The binder covered a patch on a Lysobacter DUF1439 domain-containing protein where leucines and valines from strands and helices lay beside a glycine-rich loop, along with a glutamate and an arginine. The binder itself was a helical minibinder of 92 residues. All structures and effects described here came from a structural model, so they are plausible predictions that no measurement has verified.

Target sequence: MLGSQVTFTHPQLQHALDRQFPRRFERLGGLVSFDLSDPTLSIPYNAQRLRLEFDTDFSVAGGRSTKGHFAISSALRYDPGTRGLHLQDPVIESLDLDVDRLGEGLDSSAREVLQAWLSEYARHEPVYRLGDSLVERIAGRQINSTTIQNGVVVLDLGQ

Starting binder: MSRKEAKKKAKKQIKLAKKAIKRLKKNKDKFNQHPDPGLRFDVTYSNLKSREKFFKSKLSKVKSGTFTKADERDLRLIMAFFASFLKRVYAV

Predicted starting complex, target first:
């Protein structure tokens, strides 16, 4: 009998993020784009949510490209369809863009673009894909919960 | 917003894009001499045409009844970014 828990450590998750980024995303029919790079994951010992930070380069057609910093917090969930861990209920903690380059009063619009992207990303893309051998080990098992505790991510398996 | 309101807003934005293109063509030398490469004539023309195309696409969706809540959000957001771009164009 396998144990009732599978854990994922900070180095495992950070490595998976390092392989996915940098990435460019386009929104609004290509009129808005942003690059996310240099992902930095934090799982504080007493926290129940991870923190994920990016350098960002935000661009609007006809506007100036703006560099900045983008930070989120999130729980995690396992998705059997993608065989991976997804962000769950992600929240933008900070968005720092150069307002002079972005345009007066557009920081809330940029935040709304990133919020919409973040929601779609959480629904559709894993931050960490499980390996085939682990997927086979948990196949047919009921996953009771996916939690963040004691600086690690824990999949609690049914039995 | 209502379908009638969305239609009106999309039409207005198309008119603003066309008006800005006319000003751009009348002031071609000033734009080509602008220190910001992003406001040079060819780049500005391309960006104004892209806005015209975007708003025409939204107008078409309103008229055909395929305009969604996501389209409404996108229209509102692009209108805000476009207002900022137009301000830069008219400052040249």

The binder met the target with its second and third helices. Each mutant was made from, and compared with, the best design up to that point, which I call the working design. Substitutions always refer to the binder.

The Asp74Arg+Ser84Arg mutant was predicted to lose much of its affinity. On helix 3, Asp74 had rested against the target's Leu28, while Ser84 had only grazed the target's Leu102, Gly103 and Leu106. The mutant could not be placed reliably on the target. Long, charged side chains may have been hard to fit beside those leucines, though neither substitution could be blamed individually.

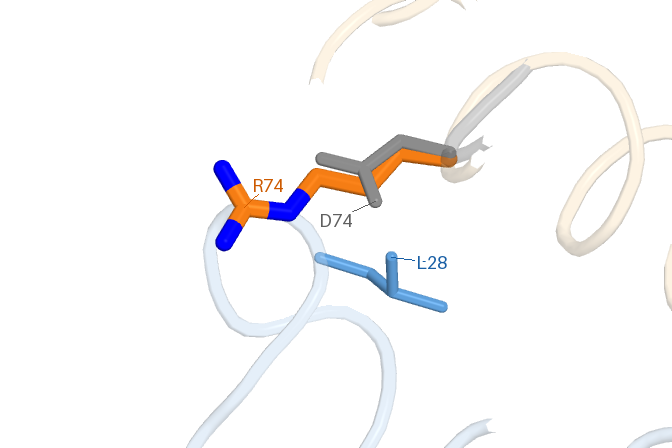
Asp74Arg near the target's Leu28, with the mutant laid onto the earlier design's pose, the old side chain in gray, the new one in orange and the target's residues in blue. Only one of the repeated predictions is pictured each time, with dashes for its possible hydrogen bonds; only those that persist from model to model count as bonds in the text.

With Arg73Pro, the binder's modelled affinity fell sharply. Arg73 had made only glancing contact with the target's Glu112 and Ala116, yet no dependable pose remained. Proline lacks the backbone NH that a helix uses for hydrogen bonding, so a disturbed helix 3 was a likelier cause than the lost contacts.

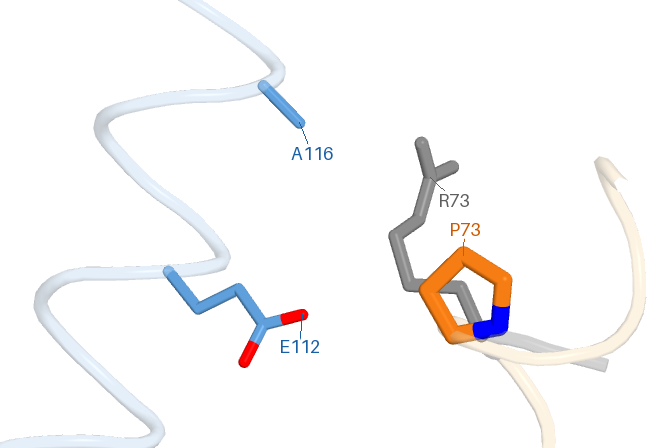
Arg73Pro laid onto the earlier design's pose, with the target's Glu112 and Ala116.

Phe85Leu seemed not to matter for predicted binding. Leucine lay against the target's Gly62 as phenylalanine had, although the binder's Asn47 lost touch with the target's Ala61. A smaller hydrophobic side chain apparently covered this part of the loop adequately. The working design kept Phe85.

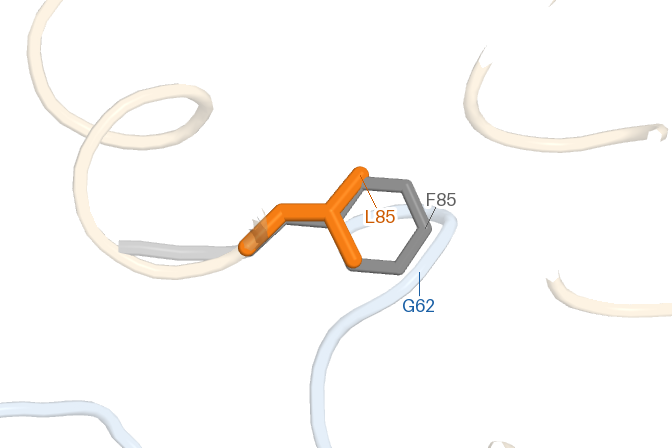
Phe85Leu beside the target's Gly62.

The Phe81Met mutant lost a great deal of predicted affinity. Phe81 had reached from helix 3 in among the target's Val32, Phe58, Val60, Leu106 and Ser109, and with methionine there was no trustworthy pose. Methionine is also hydrophobic, which suggested that this hollow needed the breadth and rigidity of a ring.

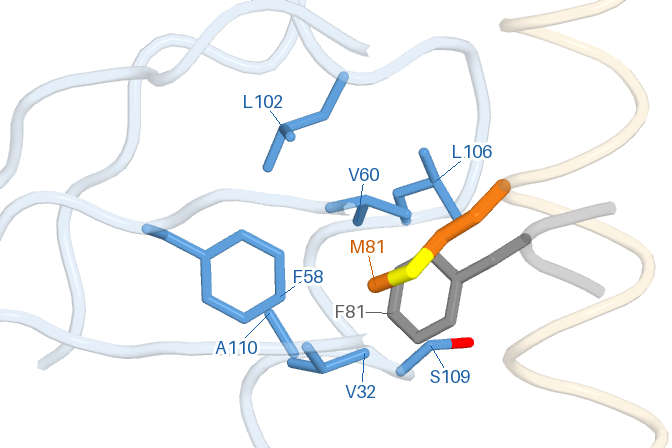
Phe81Met with the target's Val32, Phe58, Val60, Leu102, Leu106, Ser109 and Ala110.

When the binder was modified by Arg51Met, its computed affinity rose. On helix 2, Arg51 had leaned on the target's Ala61 and hydrogen-bonded to its backbone. Methionine lay against the target's Gly29 and Leu31 instead, a plausible match for a nonpolar side chain. The binder's Phe54 moved from the target's Leu31 to Leu28 and Gly29, and the binder's Leu39 replaced Asn47 against the target's Gly62. This mutant became the working design.

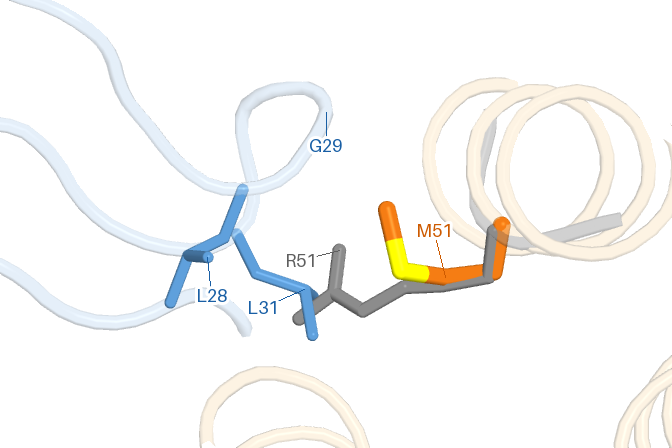
Arg51Met with the target's Leu28, Gly29 and Leu31, the old binder laid onto the new pose.

Ile78Trp+Phe85Tyr seemed to hurt predicted binding badly. Ile78 had touched the target's Leu28, and Phe85 had covered the target's Leu31, Ala61 and Gly62. With both side chains enlarged, no convincing pose emerged. Crowding by the bulky tryptophan was a reasonable guess, but the tyrosine's added hydroxyl could also have contributed.

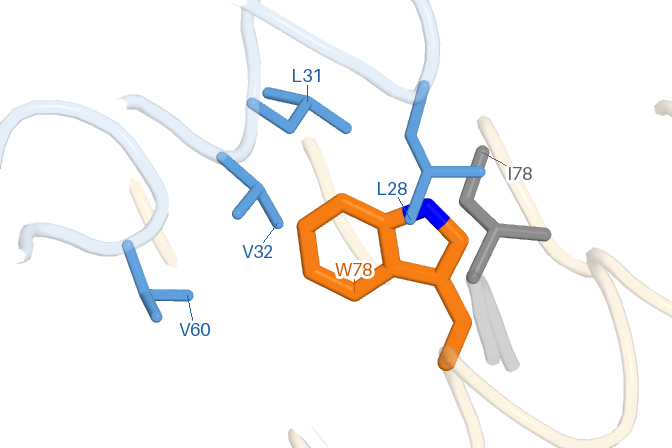
Ile78Trp with the target's Leu28, Leu31, Val32 and Val60.

The Phe81Ser mutant suffered a large loss of modelled affinity. In the working design, the ring had contacted the target's Leu28, Leu31, Val32, Val60, Leu106, Ser109 and Val113, of which serine retained only Val60. The binder shifted, and new contacts, such as its Arg73 against the target's Glu112, did not compensate. A small polar side chain presumably left the hydrophobic hollow unfilled.

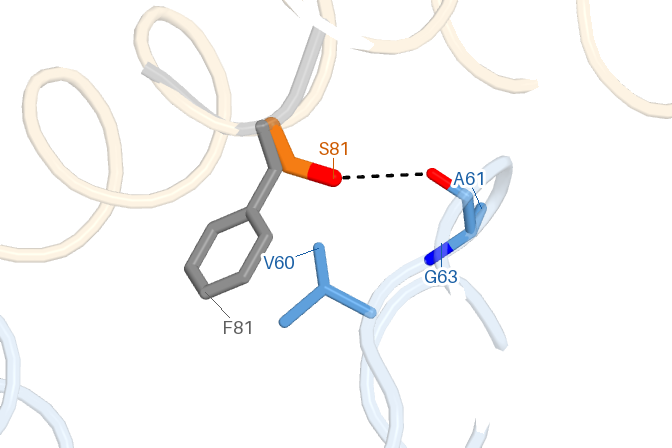
Phe81Ser with the target's Val60, Ala61 and Gly63, the old binder laid onto the new pose.

With Arg76Asn+Leu77Thr, expected affinity dropped steeply. Arg76 on helix 3 had formed a salt bridge with the target's Glu112, whereas the shorter, neutral asparagine found no lasting partner. Threonine kept Leu77's contacts with the target's Leu28 and Ser109 but no longer reached Glu112. Releasing that glutamate probably mattered, and both substitutions had a part in releasing it.

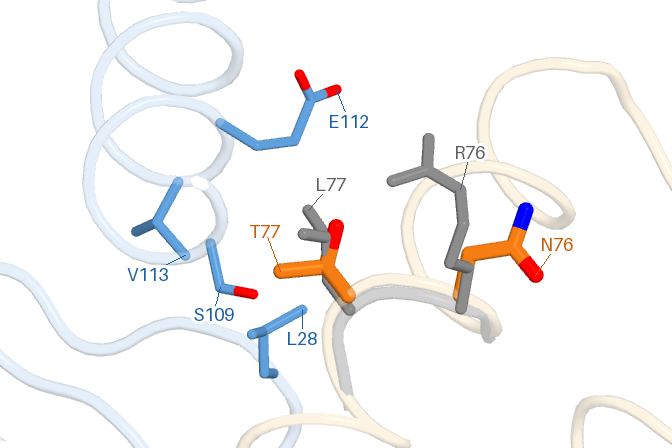
Arg76Asn+Leu77Thr with the target's Leu28, Ser109, Glu112 and Val113.

Gly38Pro+Arg76Ile appeared to do serious harm to predicted binding. In a binder loop, proline settled against the target's Gly62 and Gly63, which Gly38 had only brushed. Isoleucine could not replace Arg76's salt bridge to the target's Glu112, and the binder's Arg88 also drew away from the target's Arg64. The missing salt bridge was again a suspect, although proline might have strained the loop too.

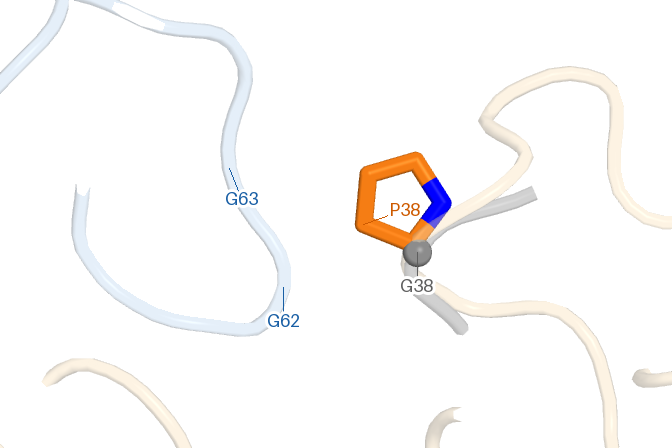
Gly38Pro beside the target's Gly62 and Gly63.

The Phe54Tyr mutant kept about the same computed affinity. Either ring on helix 2 lay against the target's Leu28 and Gly29. The binder's Asn47 gained a hydrogen bond to the backbone of the target's Ala61, and the binder's Arg88 switched its hydrogen bond from the target's Gly62 to Val60. Meanwhile, the binder's Leu39 and Phe85 left that glycine. These changes may have cancelled out, and Phe54 stayed.

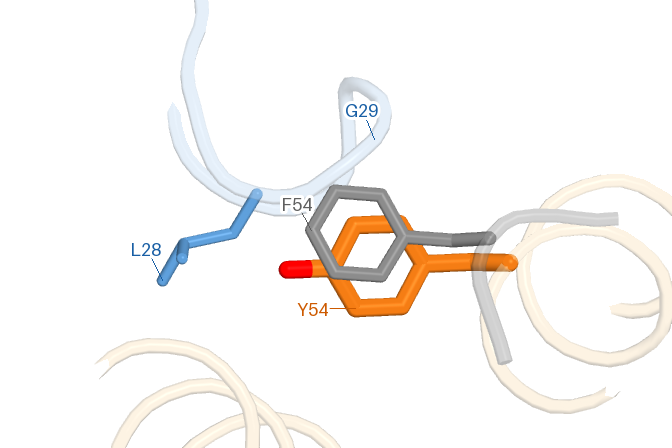
Phe54Tyr with the target's Leu28 and Gly29.

Once Ser84Asn was introduced, predicted affinity went up. Serine had only skimmed the target's Leu102, Gly103 and Leu106, while the longer asparagine sat against Leu106, perhaps closing a small gap without adding charge. Nearby, the binder's Met51 moved from the target's Gly29 and Leu31 to Ala61, and the binder's Phe54 regained the target's Leu31. The binder's Asn47 also took over from Leu39 at the target's Gly62. Asn84 joined Met51 in the working design.

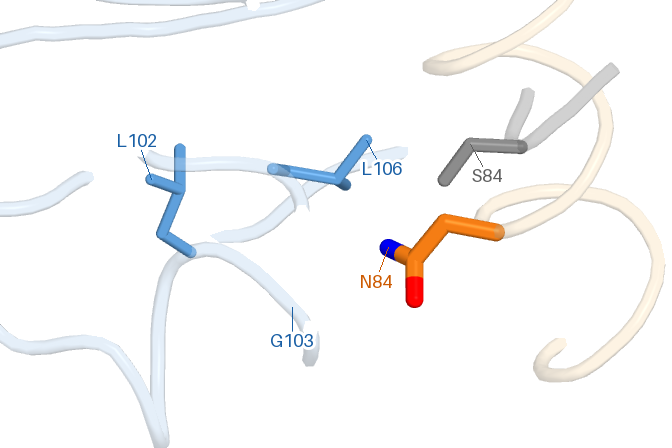
Ser84Asn with the target's Leu102, Gly103 and Leu106.

Met51Phe seemed to make little difference to modelled binding. The ring kept methionine's contact with the target's Ala61 and added Leu31, and the binder's Asp36 formed a salt bridge with the target's Arg64. The contacts did not explain why these additions brought no benefit. Met51 was retained.

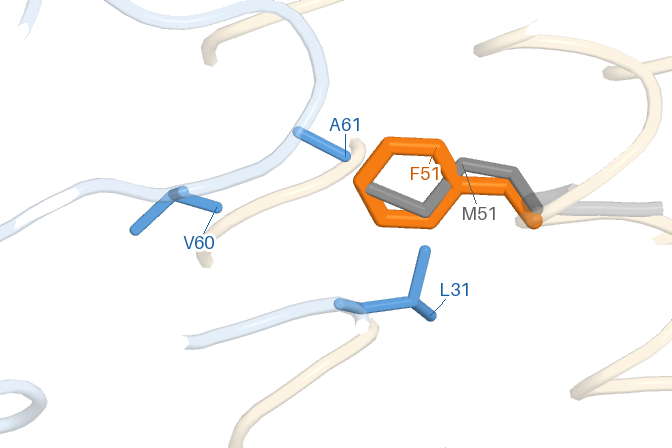
Met51Phe with the target's Leu31, Val60 and Ala61.

The Asn84Asp mutant was predicted to lose affinity. Aspartate touched the target's Leu106 just as asparagine had, so the contacts alone offered no reason. Since the two residues are nearly the same shape, the likely cost was holding a negative charge against a hydrophobic surface, partly away from water.

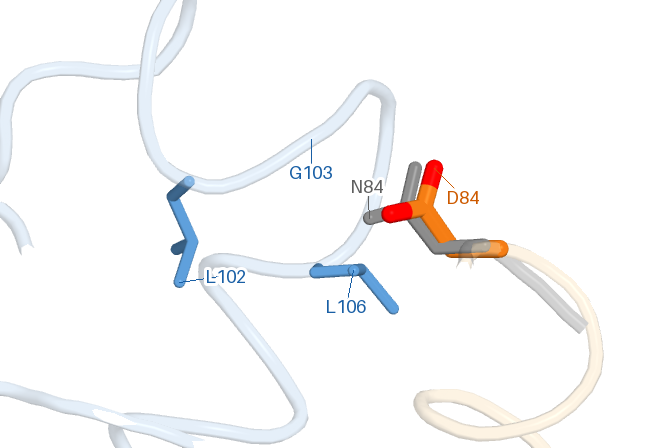
Asn84Asp with the target's Leu102, Gly103 and Leu106.

When the binder carried Phe85His+Arg88Tyr, its computed affinity fell a long way. Phe85 had covered the target's Gly62, but the more polar histidine scarcely reached the target's Ala61. Arg88 had hydrogen-bonded to the backbone of the target's Gly62 and lain along Gly63, despite the like charge of the target's Arg64 nearby, whereas tyrosine made no persistent contact. Together, the substitutions apparently loosened helix 3 from the glycine-rich loop.

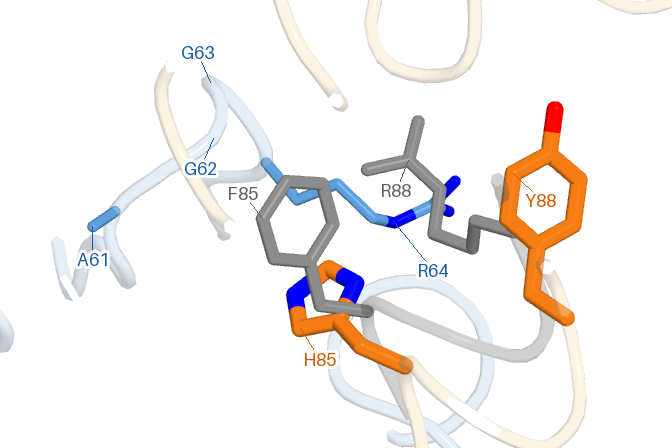
Phe85His+Arg88Tyr with the target's Ala61, Gly62, Gly63 and Arg64.

Phe54Tyr+Arg76Val looked very damaging to predicted binding. Tyrosine kept Phe54's contact with the target's Leu28 and exchanged Leu31 for Gly29, while valine gave up the salt bridge to the target's Glu112. Phe54Tyr alone had been neutral in an earlier working design, so the loss of Arg76 was the more probable cause.

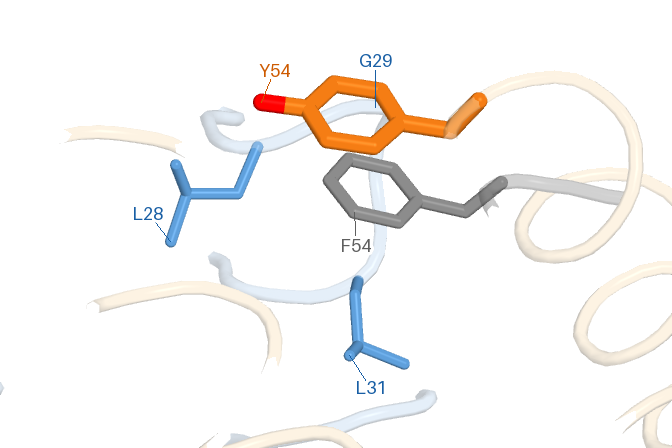
Phe54Tyr with the target's Leu28, Gly29 and Leu31.

The Asp74Asn mutant roughly kept its expected affinity. Asparagine rested on the target's Leu28 as aspartate had, which suggested that this contact did not depend on a negative charge. The working design kept Asp74.

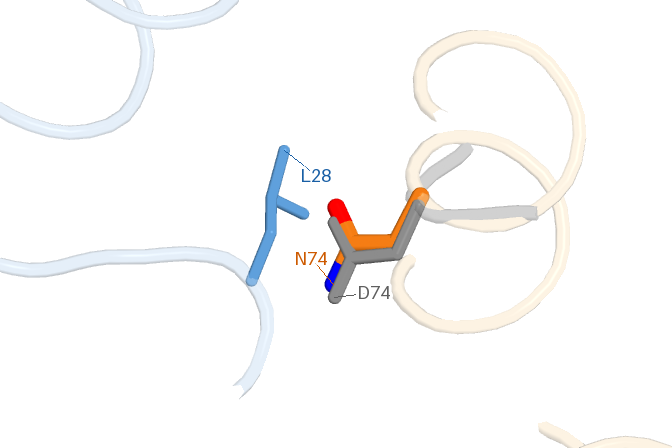
Asp74Asn beside the target's Leu28.

With Met51Tyr+Ile78Ala, modelled affinity rose. Methionine had touched only the target's Ala61, whereas tyrosine lay against both Leu31 and Ala61 and hydrogen-bonded to the Ala61 backbone. Alanine largely withdrew from the target's Leu28 and Leu31, where Ile78 had sat. Along helix 3, Arg73 gained the target's Ala116, Leu77 gained its Val113, and Phe81 exchanged its Phe58 for its Leu28.

Tyrosine offered a hydrogen bond that phenylalanine had not, and the small alanine may have let helix 3 settle differently. Neither substitution was tried alone, so the credit belonged to the pair, and both entered the working design.

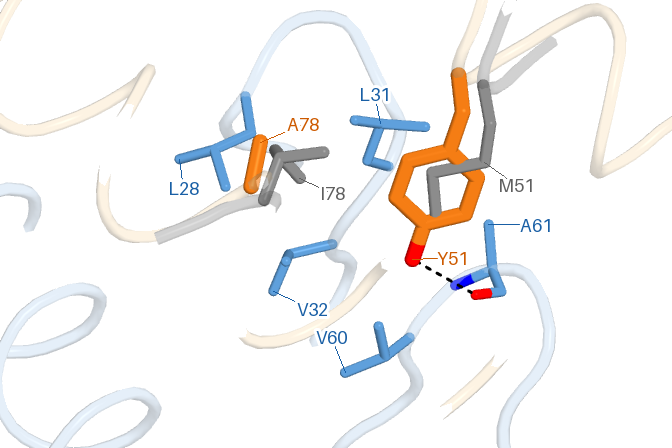
Met51Tyr+Ile78Ala with the target's Leu28, Leu31, Val32, Val60 and Ala61.

Phe54Val+Arg88Ser seemed to leave predicted binding about where it was. Valine touched the target's Gly29 and Leu31 in place of Leu28 and Leu31, and the binder's Leu77 moved from the target's Val113 to Leu28, possibly filling in. Serine lost Arg88's hydrogen bond to the target's Gly62, so that bond looked dispensable, at least alongside Val54. Neither substitution was carried forward.

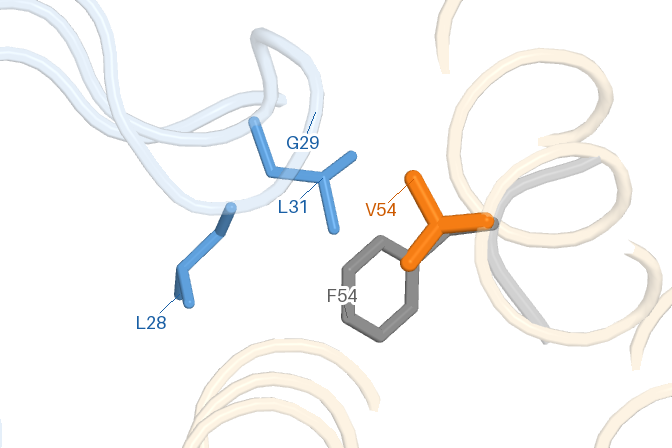
Phe54Val with the target's Leu28, Gly29 and Leu31.

The best design overall differed from the start by Arg51Tyr+Ile78Ala+Ser84Asn. It was predicted to bind far better than the starting binder, and its interface was modelled with confidence.

Final binder: MSRKEAKKKAKKQIKLAKKAIKRLKKNKDKFNQHPDPGLRFDVTYSNLKSYEKFFKSKLSKVKSGTFTKADERDLRLAMAFFANFLKRVYAV

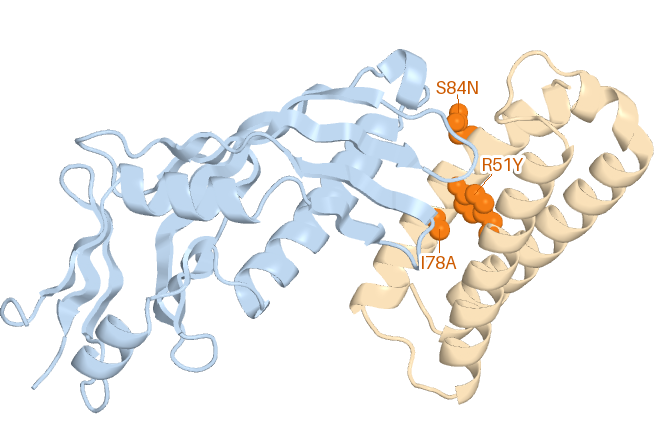
The whole final complex, with the target in pale blue, the binder in pale orange and the side chains that differ from the start as orange spheres.

Taken together, the predictions favored a binder anchored by helix 3, with Phe81 filling the hollow around the target's Val32, Val60 and Leu106, and with Arg76, flanked by Leu77, pairing with the target's Glu112. Every mutant lacking Arg76 fared much worse, although each carried a second substitution. The predictions also favored a neutral asparagine at binder position 84 against the target's Leu106, and a tyrosine at 51 that combined packing with a hydrogen bond to the target's backbone, accompanied by a small alanine at 78.

Other binder positions were more forgiving in the model: 74 accepted asparagine, 85 accepted another hydrophobic residue in leucine, and 54 accepted tyrosine, or valine together with serine at 88. The changes to avoid were proline at 73, methionine or serine in place of the ring at 81, a negative charge at 84 and loss of the salt bridge from 76. On the weaker evidence of paired substitutions, the predictions also disfavored arginines at 74 and 84, tryptophan at 78 with tyrosine at 85, and histidine at 85 with tyrosine at 88.